Nanobody design against the DNA/RNA-binding protein Alba

Target, Alba from Thermoprotei: MSMEESRITIGNKPILDYIVSIAILFNQGVKRIVIRGKGDNISKAVAVYNAIKERMGDAVKLSDVRIGSENRKGKLTSFIEIVIERIM

Starting nanobody, numbered sequentially along the chain: QVQLVESGGGLVQAGDSLTLSCAASGRTSGVVQVGWFRQHPGKEREFVASILLVFNETYYADSVKGRFTISRDDVKNMVYLQMNSLKPEDTAVYYCAARVYSLETGSLPPYGYWGQGTQVTVSS

In silico complex, binder last:
Amino acid sequence: MSMEESRITIGNKPILDYIVSIAILFNQGVKRIVIRGKGDNISKAVAVYNAIKERMGDAVKLSDVRIGSENRKGKLTSFIEIVIERIM
Amino acid sequence: QVQLVESGGGLVQAGDSLTLSCAASGRTSGVVQVGWFRQHPGKEREFVASILLVFNETYYADSVKGRFTISRDDVKNMVYLQMNSLKPEDTAVYYCAARVYSLETGSLPPYGYWGQGTQVTVSS
């Protein structure tokens, strides 16, 4: 599949912009989306997931949650990756 | 690539109703949100109402809640603003605007396509 998986990294845009982007990617045929949040954006990544789940319900499945930390340029930064899949 | 044309403005009396129309043409498949904005004489453009097409969700400025209703007709590529209980302070040029998802940048830019506006005048 040319669009098997896509990643959305959470930044300063409004939550609404992220959930619209997710819906569009699913409508374009993407099967799986990784919502990634780092540091201060971890809680926002969860909020984006909650907002998309509220709107799409059973049309989307939470297939994985990954948590951890990464060391970049000597700085340890926590992250979350929330993996969702389009059903049907 | 998207063209928007407003219609339905005019002169009405306080308490009257009026329906504005926004006709979209061109490459409309990427339009994800349509909004109505208004500009009072000597003032900056202000938000009135919008509809987020992908989720059929509507949003209103506090000043128009309960009086204005935004709706759409996807077959005709039309978005409407039903304005009830009009007041003189609703007098403004009304613009429709669209946000189009950019597949090239993978992003949703701010409102980038605007109509030329339609005048609404509400006399007391």
């Amino acid at each position: 599949m040319s669009m098997e998986e896509s990643r959305i990294t959470i930044g300063n845009k409004p939550i609404l912009d992220y959930i619209v982007s997710i819906a569009i990617l699913f409508n374009q045929g993407v099967k799986r989306i990784v919502i990634r949040g780092k540091g201060d954006n971890i809680s926002k990544a969860v909020a984006v997931y909650n907002a998309i789940k509220e709107r799409m319900g059973d049309a989307v499945k939470l297939s994985d949650v990954r948590i951890g930390s990464e060391n970049r340029k000597g700085k340890l930064t926590s992250f979350i990756e929330i993996v969702i899949e389009r059903i049907m | 690539q998207v063209q928007l044309v407003e219609s339905g403005g005019g002169l009405v009396q306080a308490g009257d109703s009026l329906t504005l129309s926004c006709a979209a043409s061109g490459r409309t498949s990427g339009v994800v949100q349509v909004g109505w904005f208004r500009q009072h004489p000597g003032k900056e453009r202000e938000f009135v109402a919008s509809i987020l097409l992908v989720f059929n969700e509507t949003y209103y400025a506090d000043s128009v809640k309960g009086r204005f209703t935004i709706s759409r007709d996807d077959v005709k590529n039309m978005v409407y603003l039903q304005m009830n209980s009009l007041k003189p302070e609703d007098t403004a040029v009304y613009y429709c605007a669209a946000r189009v998802y950019s597949l090239e940048t993978g992003s949703l830019p701010p409102y980038g396509y605007w109509g030329q506006g339609t005048q609404v005048t509400v006399s007391s």

All structures and outcomes here are computational predictions, and none has been confirmed by experiment.

1. The first trial swaps V32I, R99K and S107D into the starting nanobody, our baseline. In CDR1, Val32 rests on target Val20 and Ile24; in CDR3, Arg99 forms a salt bridge with target Asp17 and Ser107 grazes target Lys13. Together the swaps make for a worse predicted binder. The variant cannot be placed reliably, so no contacts explain the loss.

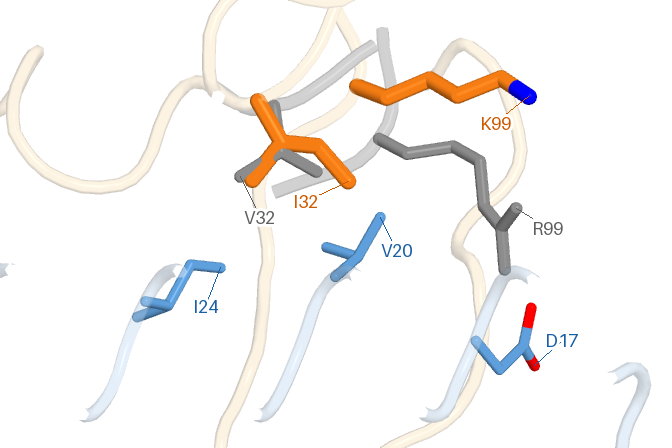
V32I and R99K near target Asp17, Val20 and Ile24, with old side chains gray, new ones orange and target residues blue. The close-ups each come from a single predicted structure, whose polar contacts are dashed; the text follows the consensus of the predictions, so the two can differ.

2. V32N and S107Y revisit two of those sites, while L52Q replaces a CDR2 leucine lying against target Leu16 and Val20. Predicted binding moves sharply downward, and the binding geometry is uncertain. Polar amides plausibly suit this greasy helical surface poorly, though the tyrosine may contribute.

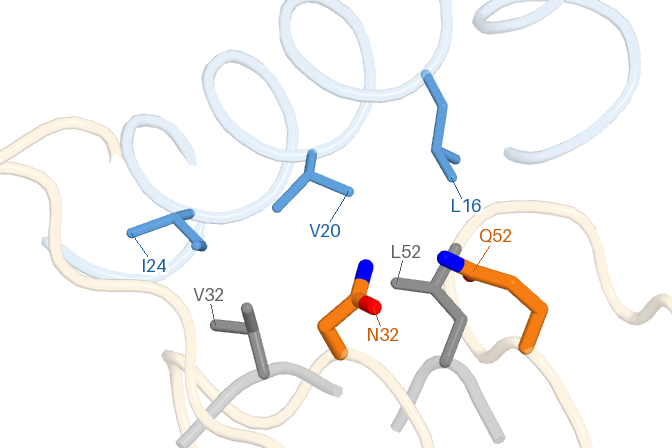
V32N and L52Q near target Leu16, Val20 and Ile24.

3. L103P and P109N alter CDR3, where Leu103 only brushes target Gln28 and Pro109 makes no lasting contact. Per the model, the pair boosts affinity and becomes the baseline. Neither new residue holds the target, but binder Thr105 gains a backbone hydrogen bond to target Lys13. Proline restricts the backbone, so relocating one may reshape the loop.

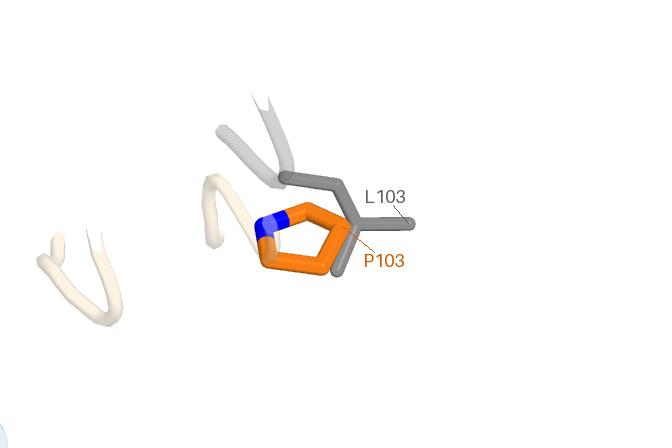
L103P, with the old binder overlaid on the new pose and no target residue close enough to draw.

4. Next come L52V and G106E. Leu52 now only skims target Leu16 and Val20, and Gly106 makes a backbone hydrogen bond to target Lys13. The prediction is a gain in affinity, and both swaps are kept. Val52 settles against Leu16, while Glu106 hydrogen-bonds to Ser6 on a target strand and leans on target Leu25. Binder Phe55 gains Val20, Tyr59 gains Leu16, and Ser107 bonds to Lys13 as Thr105 lets go. The smaller valine may let CDR2 sit closer while glutamate adds an anchor.

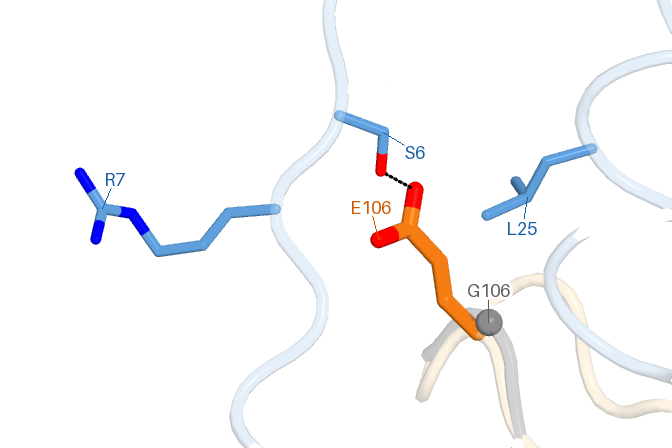
G106E near target Ser6, Arg7 and Leu25, with the old binder overlaid on the new pose.

5. V52F and V54I enlarge two CDR2 residues: Val52, on target Leu16, and Val54, on target Val20 and Ala23. They make for a much worse predicted binder. Phe52 touches Leu16 and Val20, and Ile54 touches Ala23 and Ile24, but the nanobody shifts. Although CDR3 gains contacts, binder Val32, Phe55 and Tyr59 lose their hold on Ile24, Val20 and Leu16, respectively. The added bulk may disturb a close fit.

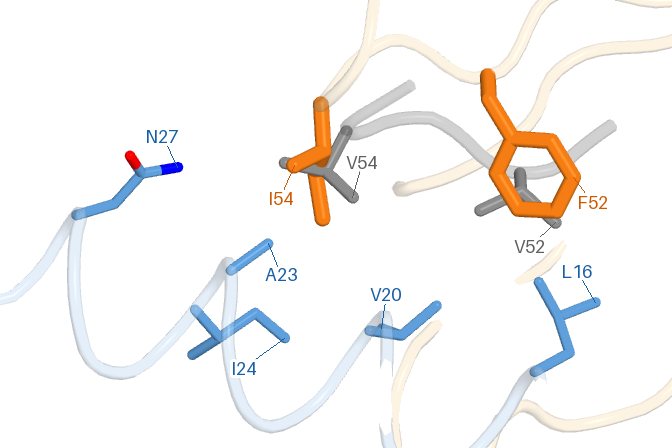
V52F and V54I near target Leu16, Val20, Ala23, Ile24 and Asn27.

6. Q33L changes a CDR1 glutamine that grazes target Leu16, and Y101H a CDR3 tyrosine resting on target Ser21 and Ile24. Modelled binding falls below the baseline. Yet Leu33 reaches Val20, His101 keeps the tyrosine's partners and adds Leu25, and binder Val54 gains Ile24. The contacts do not explain this result.

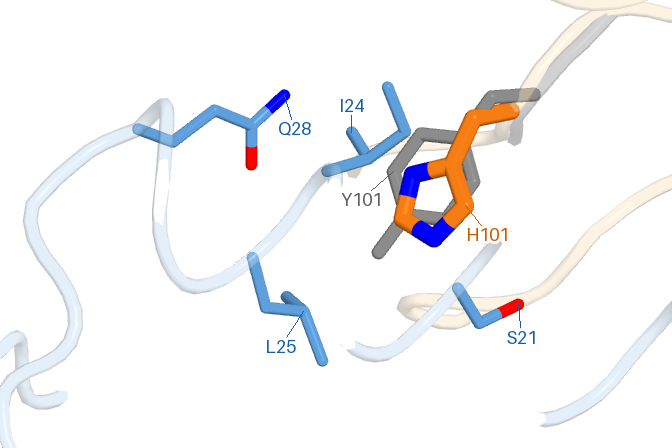
Y101H near target Ser21, Ile24, Leu25 and Gln28.

7. This trial combines V52L, at the contact with target Leu16, with N56D and N109P, at positions with no lasting target contact. Per the model, they lower affinity greatly. Leu52 moves onto target Val20, binder Val54 and Phe55 lose that residue, and Tyr59 loses Leu16. Leucine may crowd out its neighbours, though the other swaps could also matter.

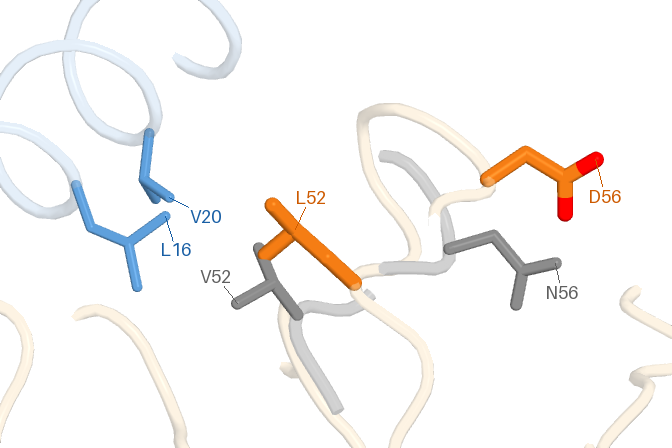
V52L and N56D near target Leu16 and Val20.

8. S107G and L108D act on CDR3, where Ser107 hydrogen-bonds to target Lys13 and Leu108 covers target Asp17, Val20 and Ser21. The result is a large predicted loss in affinity. Gly107 merely brushes Lys13, Asp108 only grazes target Pro14, and binder Val54 loses Val20. Aspartate likely fails to cover the nonpolar surface and may be repelled by Asp17.

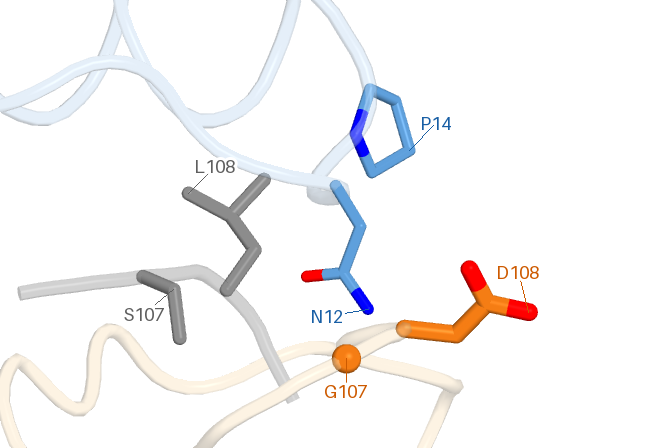
S107G and L108D near target Asn12 and Pro14, with the old binder overlaid on the new pose.

9. E106G and S107G remove the side chains of Glu106, which engages target Ser6 and Leu25, and Ser107, which bonds to target Lys13. The pair makes for a worse predicted binder. The glycines only skim target Lys13 and Ser21. Lost hydrogen bonds and a floppier loop are both plausible costs.

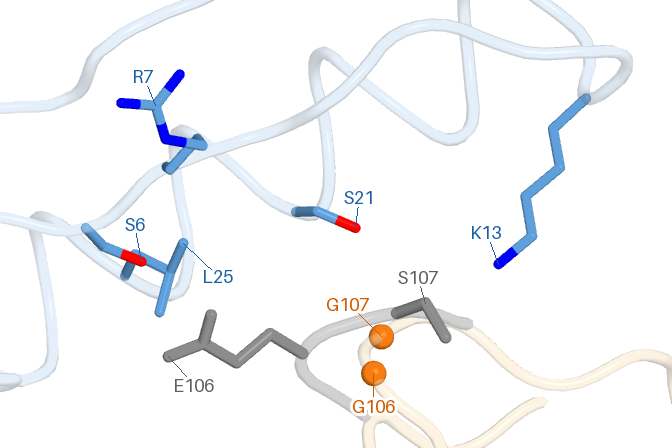
E106G and S107G near target Ser6, Arg7, Lys13, Ser21 and Leu25.

10. V52A shrinks the residue on target Leu16, while V54L lengthens the one on target Val20 and Ala23. Computed binding drops steeply, leaving no dependable placement. Alanine may leave a gap, or leucine's shape may fit badly; this trial cannot separate the two.

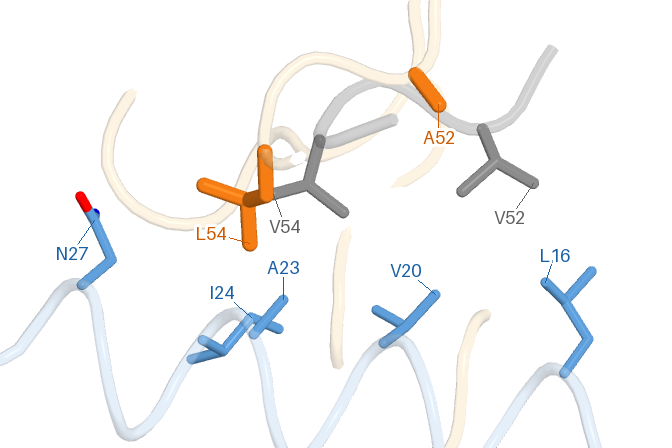
V52A and V54L near target Leu16, Val20, Ala23, Ile24 and Asn27.

11. G30S, V54I and S102N change one residue in each CDR. Only Val54 has steady contacts, with target Val20 and Ala23. Per the model, the trio raises affinity, and it becomes the baseline. Ile54 keeps both partners and adds Ile24, while binder Glu106 gains a backbone hydrogen bond to target Ser21. Ser30 and Asn102 make no lasting contact. Isoleucine's extra carbon plausibly fills space, which suggests that Phe52 was the difficulty in trial 5, though neither trial isolates a swap.

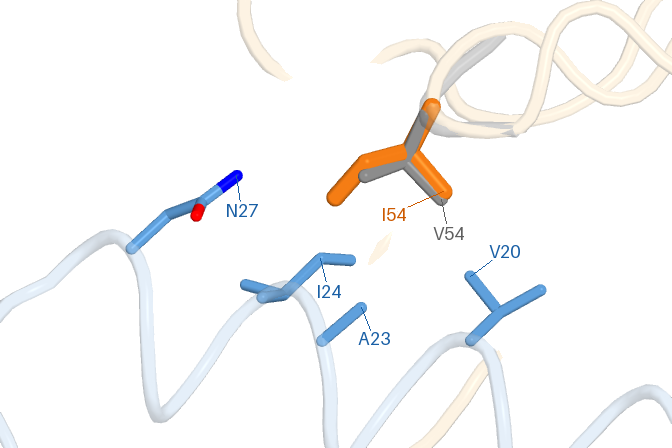
V54I near target Val20, Ala23, Ile24 and Asn27.

12. Now come F55D, R99K and Y101E. Phe55 lies across target Ile19, Val20, Ala23 and Arg55, Arg99 pairs with target Asp17, and Tyr101 rests on target Ser21 and Ile24. The model gives a large loss in affinity and no trustworthy complex. Replacing aromatic rings with acids probably sacrifices packing and puts charge against nonpolar surface.

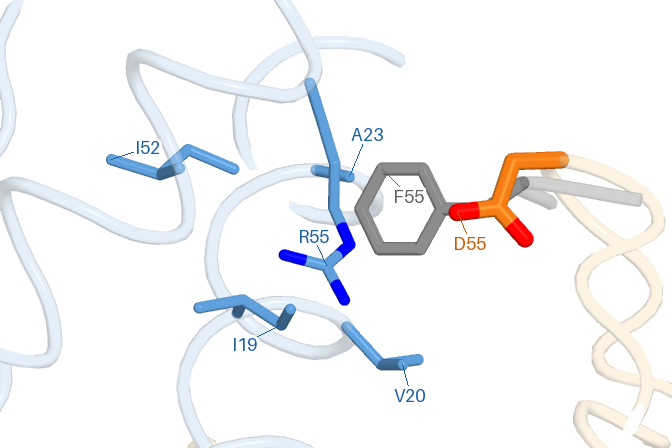
F55D near target Ile19, Val20, Ala23, Ile52 and Arg55, with the variant overlaid on the earlier pose.

13. V52L and I54V restore the starting residues at positions touching target Leu16 and target Val20, Ala23 and Ile24, respectively; G112S changes a CDR3 residue without steady contact. They make for a worse predicted binder. Leu52 only skims the helix, and Val54 retains just Ala23. Binder Tyr101 and Thr105 gain contacts, but Phe55 loses Val20, Tyr59 loses Leu16 and Arg99 loses its salt bridge. As in trial 7, leucine at 52 seems to unseat its neighbours.

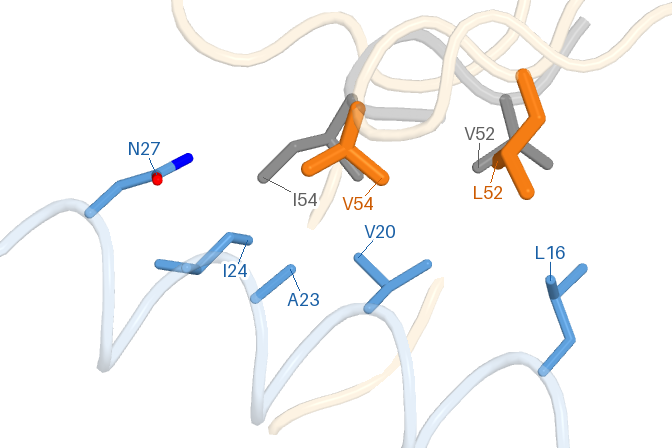
V52L and I54V near target Leu16, Val20, Ala23, Ile24 and Asn27.

14. Y59E replaces the CDR2 ring lying on target Leu16, and R99Y the arginine paired with target Asp17. Predicted binding falls far below the baseline, with no reliable placement. Glutamate is a poor partner for leucine and tyrosine cannot form a salt bridge, so either could be responsible.

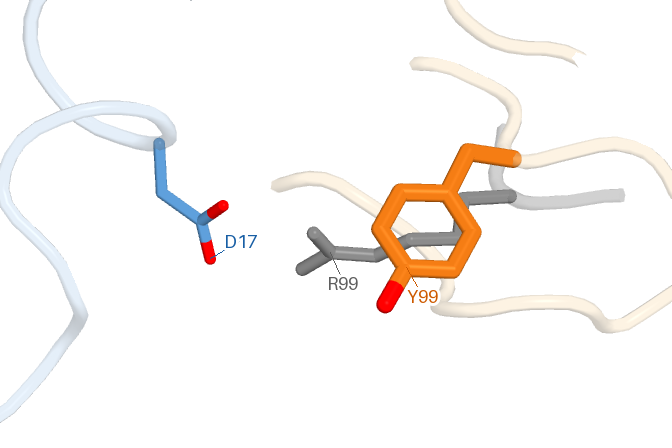
R99Y near target Asp17.

15. The swaps are Y59A, E106D and L108R. Tyr59 touches target Leu16, Glu106 engages target Ser6, Ser21 and Leu25, and Leu108 covers target Asp17 and Val20. Per the model, they sharply lower affinity, and the complex is uncertain. Alanine and aspartate may be too short, while arginine, despite the nearby Asp17, may suit Val20 poorly.

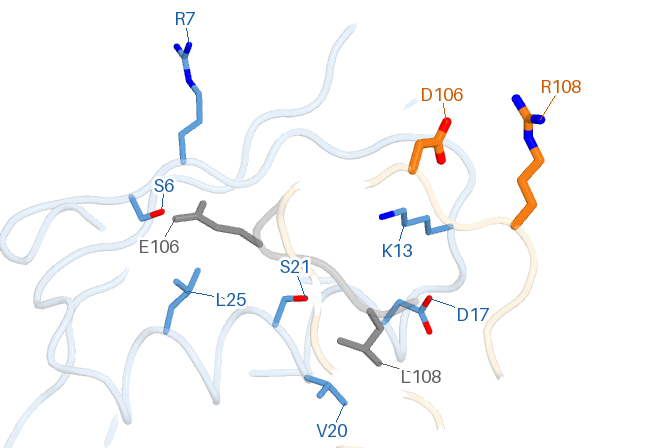
E106D and L108R near target Ser6, Lys13, Asp17, Val20 and Leu25, with the variant overlaid on the earlier pose.

16. I54Y changes the residue spanning target Val20, Ala23 and Ile24, Y59H the ring on target Leu16, and E106Q the link to target Ser6, Ser21 and Leu25. The outcome is a predicted loss in affinity. Tyr54 touches Ala23 and Asn27 instead, and His59 only brushes Leu16. Gln106 keeps Ser6 and Leu25, but both it and binder Tyr101 lose Ser21. Poorer coverage of the helix is a likely cause, and the Ser6 bond apparently needs no charge.

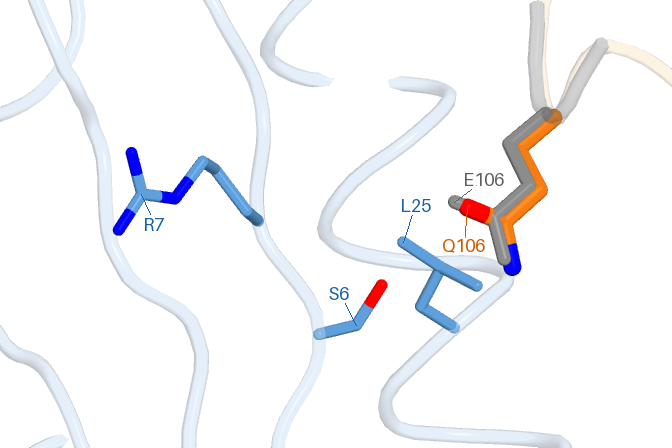
E106Q near target Ser6, Arg7 and Leu25.

17. F55T and E106T put threonine in place of Phe55, on target Ile19, Val20, Ala23 and Arg55, and Glu106, on target Ser6, Ser21 and Leu25. They make for a far worse predicted binder that cannot be placed with confidence. Threonine probably lacks both the ring's breadth and the glutamate's reach.

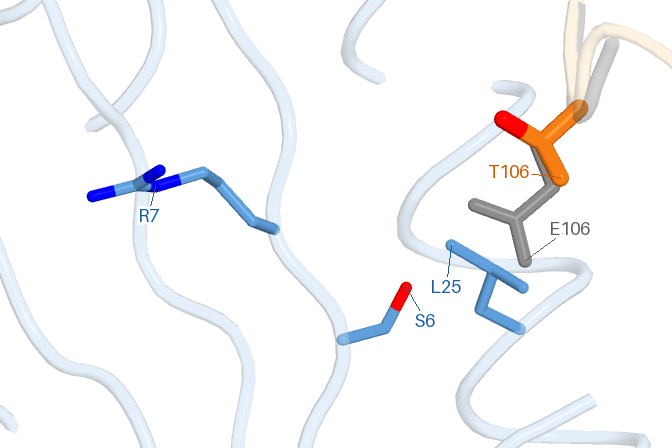
E106T near target Ser6, Arg7 and Leu25, with the variant overlaid on the earlier pose.

18. E57D shortens a CDR2 glutamate that lies along target Arg55 and forms a salt bridge with it; S107N changes the serine bonded to target Lys13. Modelled binding moves downward. Asp57 keeps the bridge but loses the packing, while Asn107 keeps its bond and also leans on Lys13. Binder Val32 gains Val20, but Ile54 loses Val20 and Ile24, and Glu106 loses Ser6. Preserving the local bonds may come at the expense of fit elsewhere.

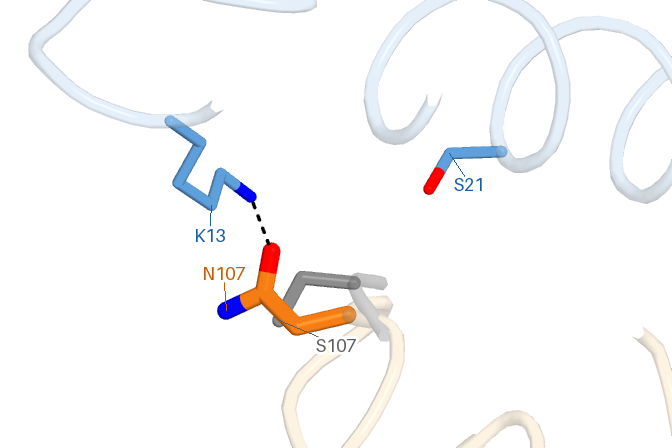
S107N near target Lys13 and Ser21.

The best design is the baseline from trial 11, carrying G30S, L52V, V54I, S102N, L103P, G106E and P109N. It is predicted to bind far better than the start, with a confidently modelled interface.

Final nanobody: QVQLVESGGGLVQAGDSLTLSCAASGRTSSVVQVGWFRQHPGKEREFVASIVLIFNETYYADSVKGRFTISRDDVKNMVYLQMNSLKPEDTAVYYCAARVYNPETESLNPYGYWGQGTQVTVSS

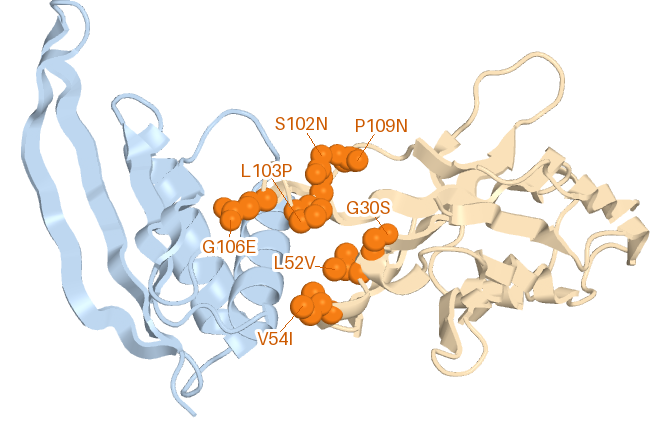
The final complex, with the target pale blue, the binder pale orange and side chains that differ from the start as orange spheres.

The predictions favor close nonpolar coverage of the target's helical face at Leu16, Ile19, Val20, Ala23 and Ile24. On the binder, that means compact valines at 32 and 52, isoleucine at 54, aromatic rings at 55, 59 and 101, and leucine at 108. Around this patch they favor polar partners of the right length: Glu57 for target Arg55, Arg99 for target Asp17, Glu106 for target Ser6 and Ser107 for target Lys13.

They disfavor charged or small polar replacements within the patch, anything larger or smaller than valine at 52, and shorter side chains at 57 and 106. Because every trial combines swaps, these single-position preferences remain inferences.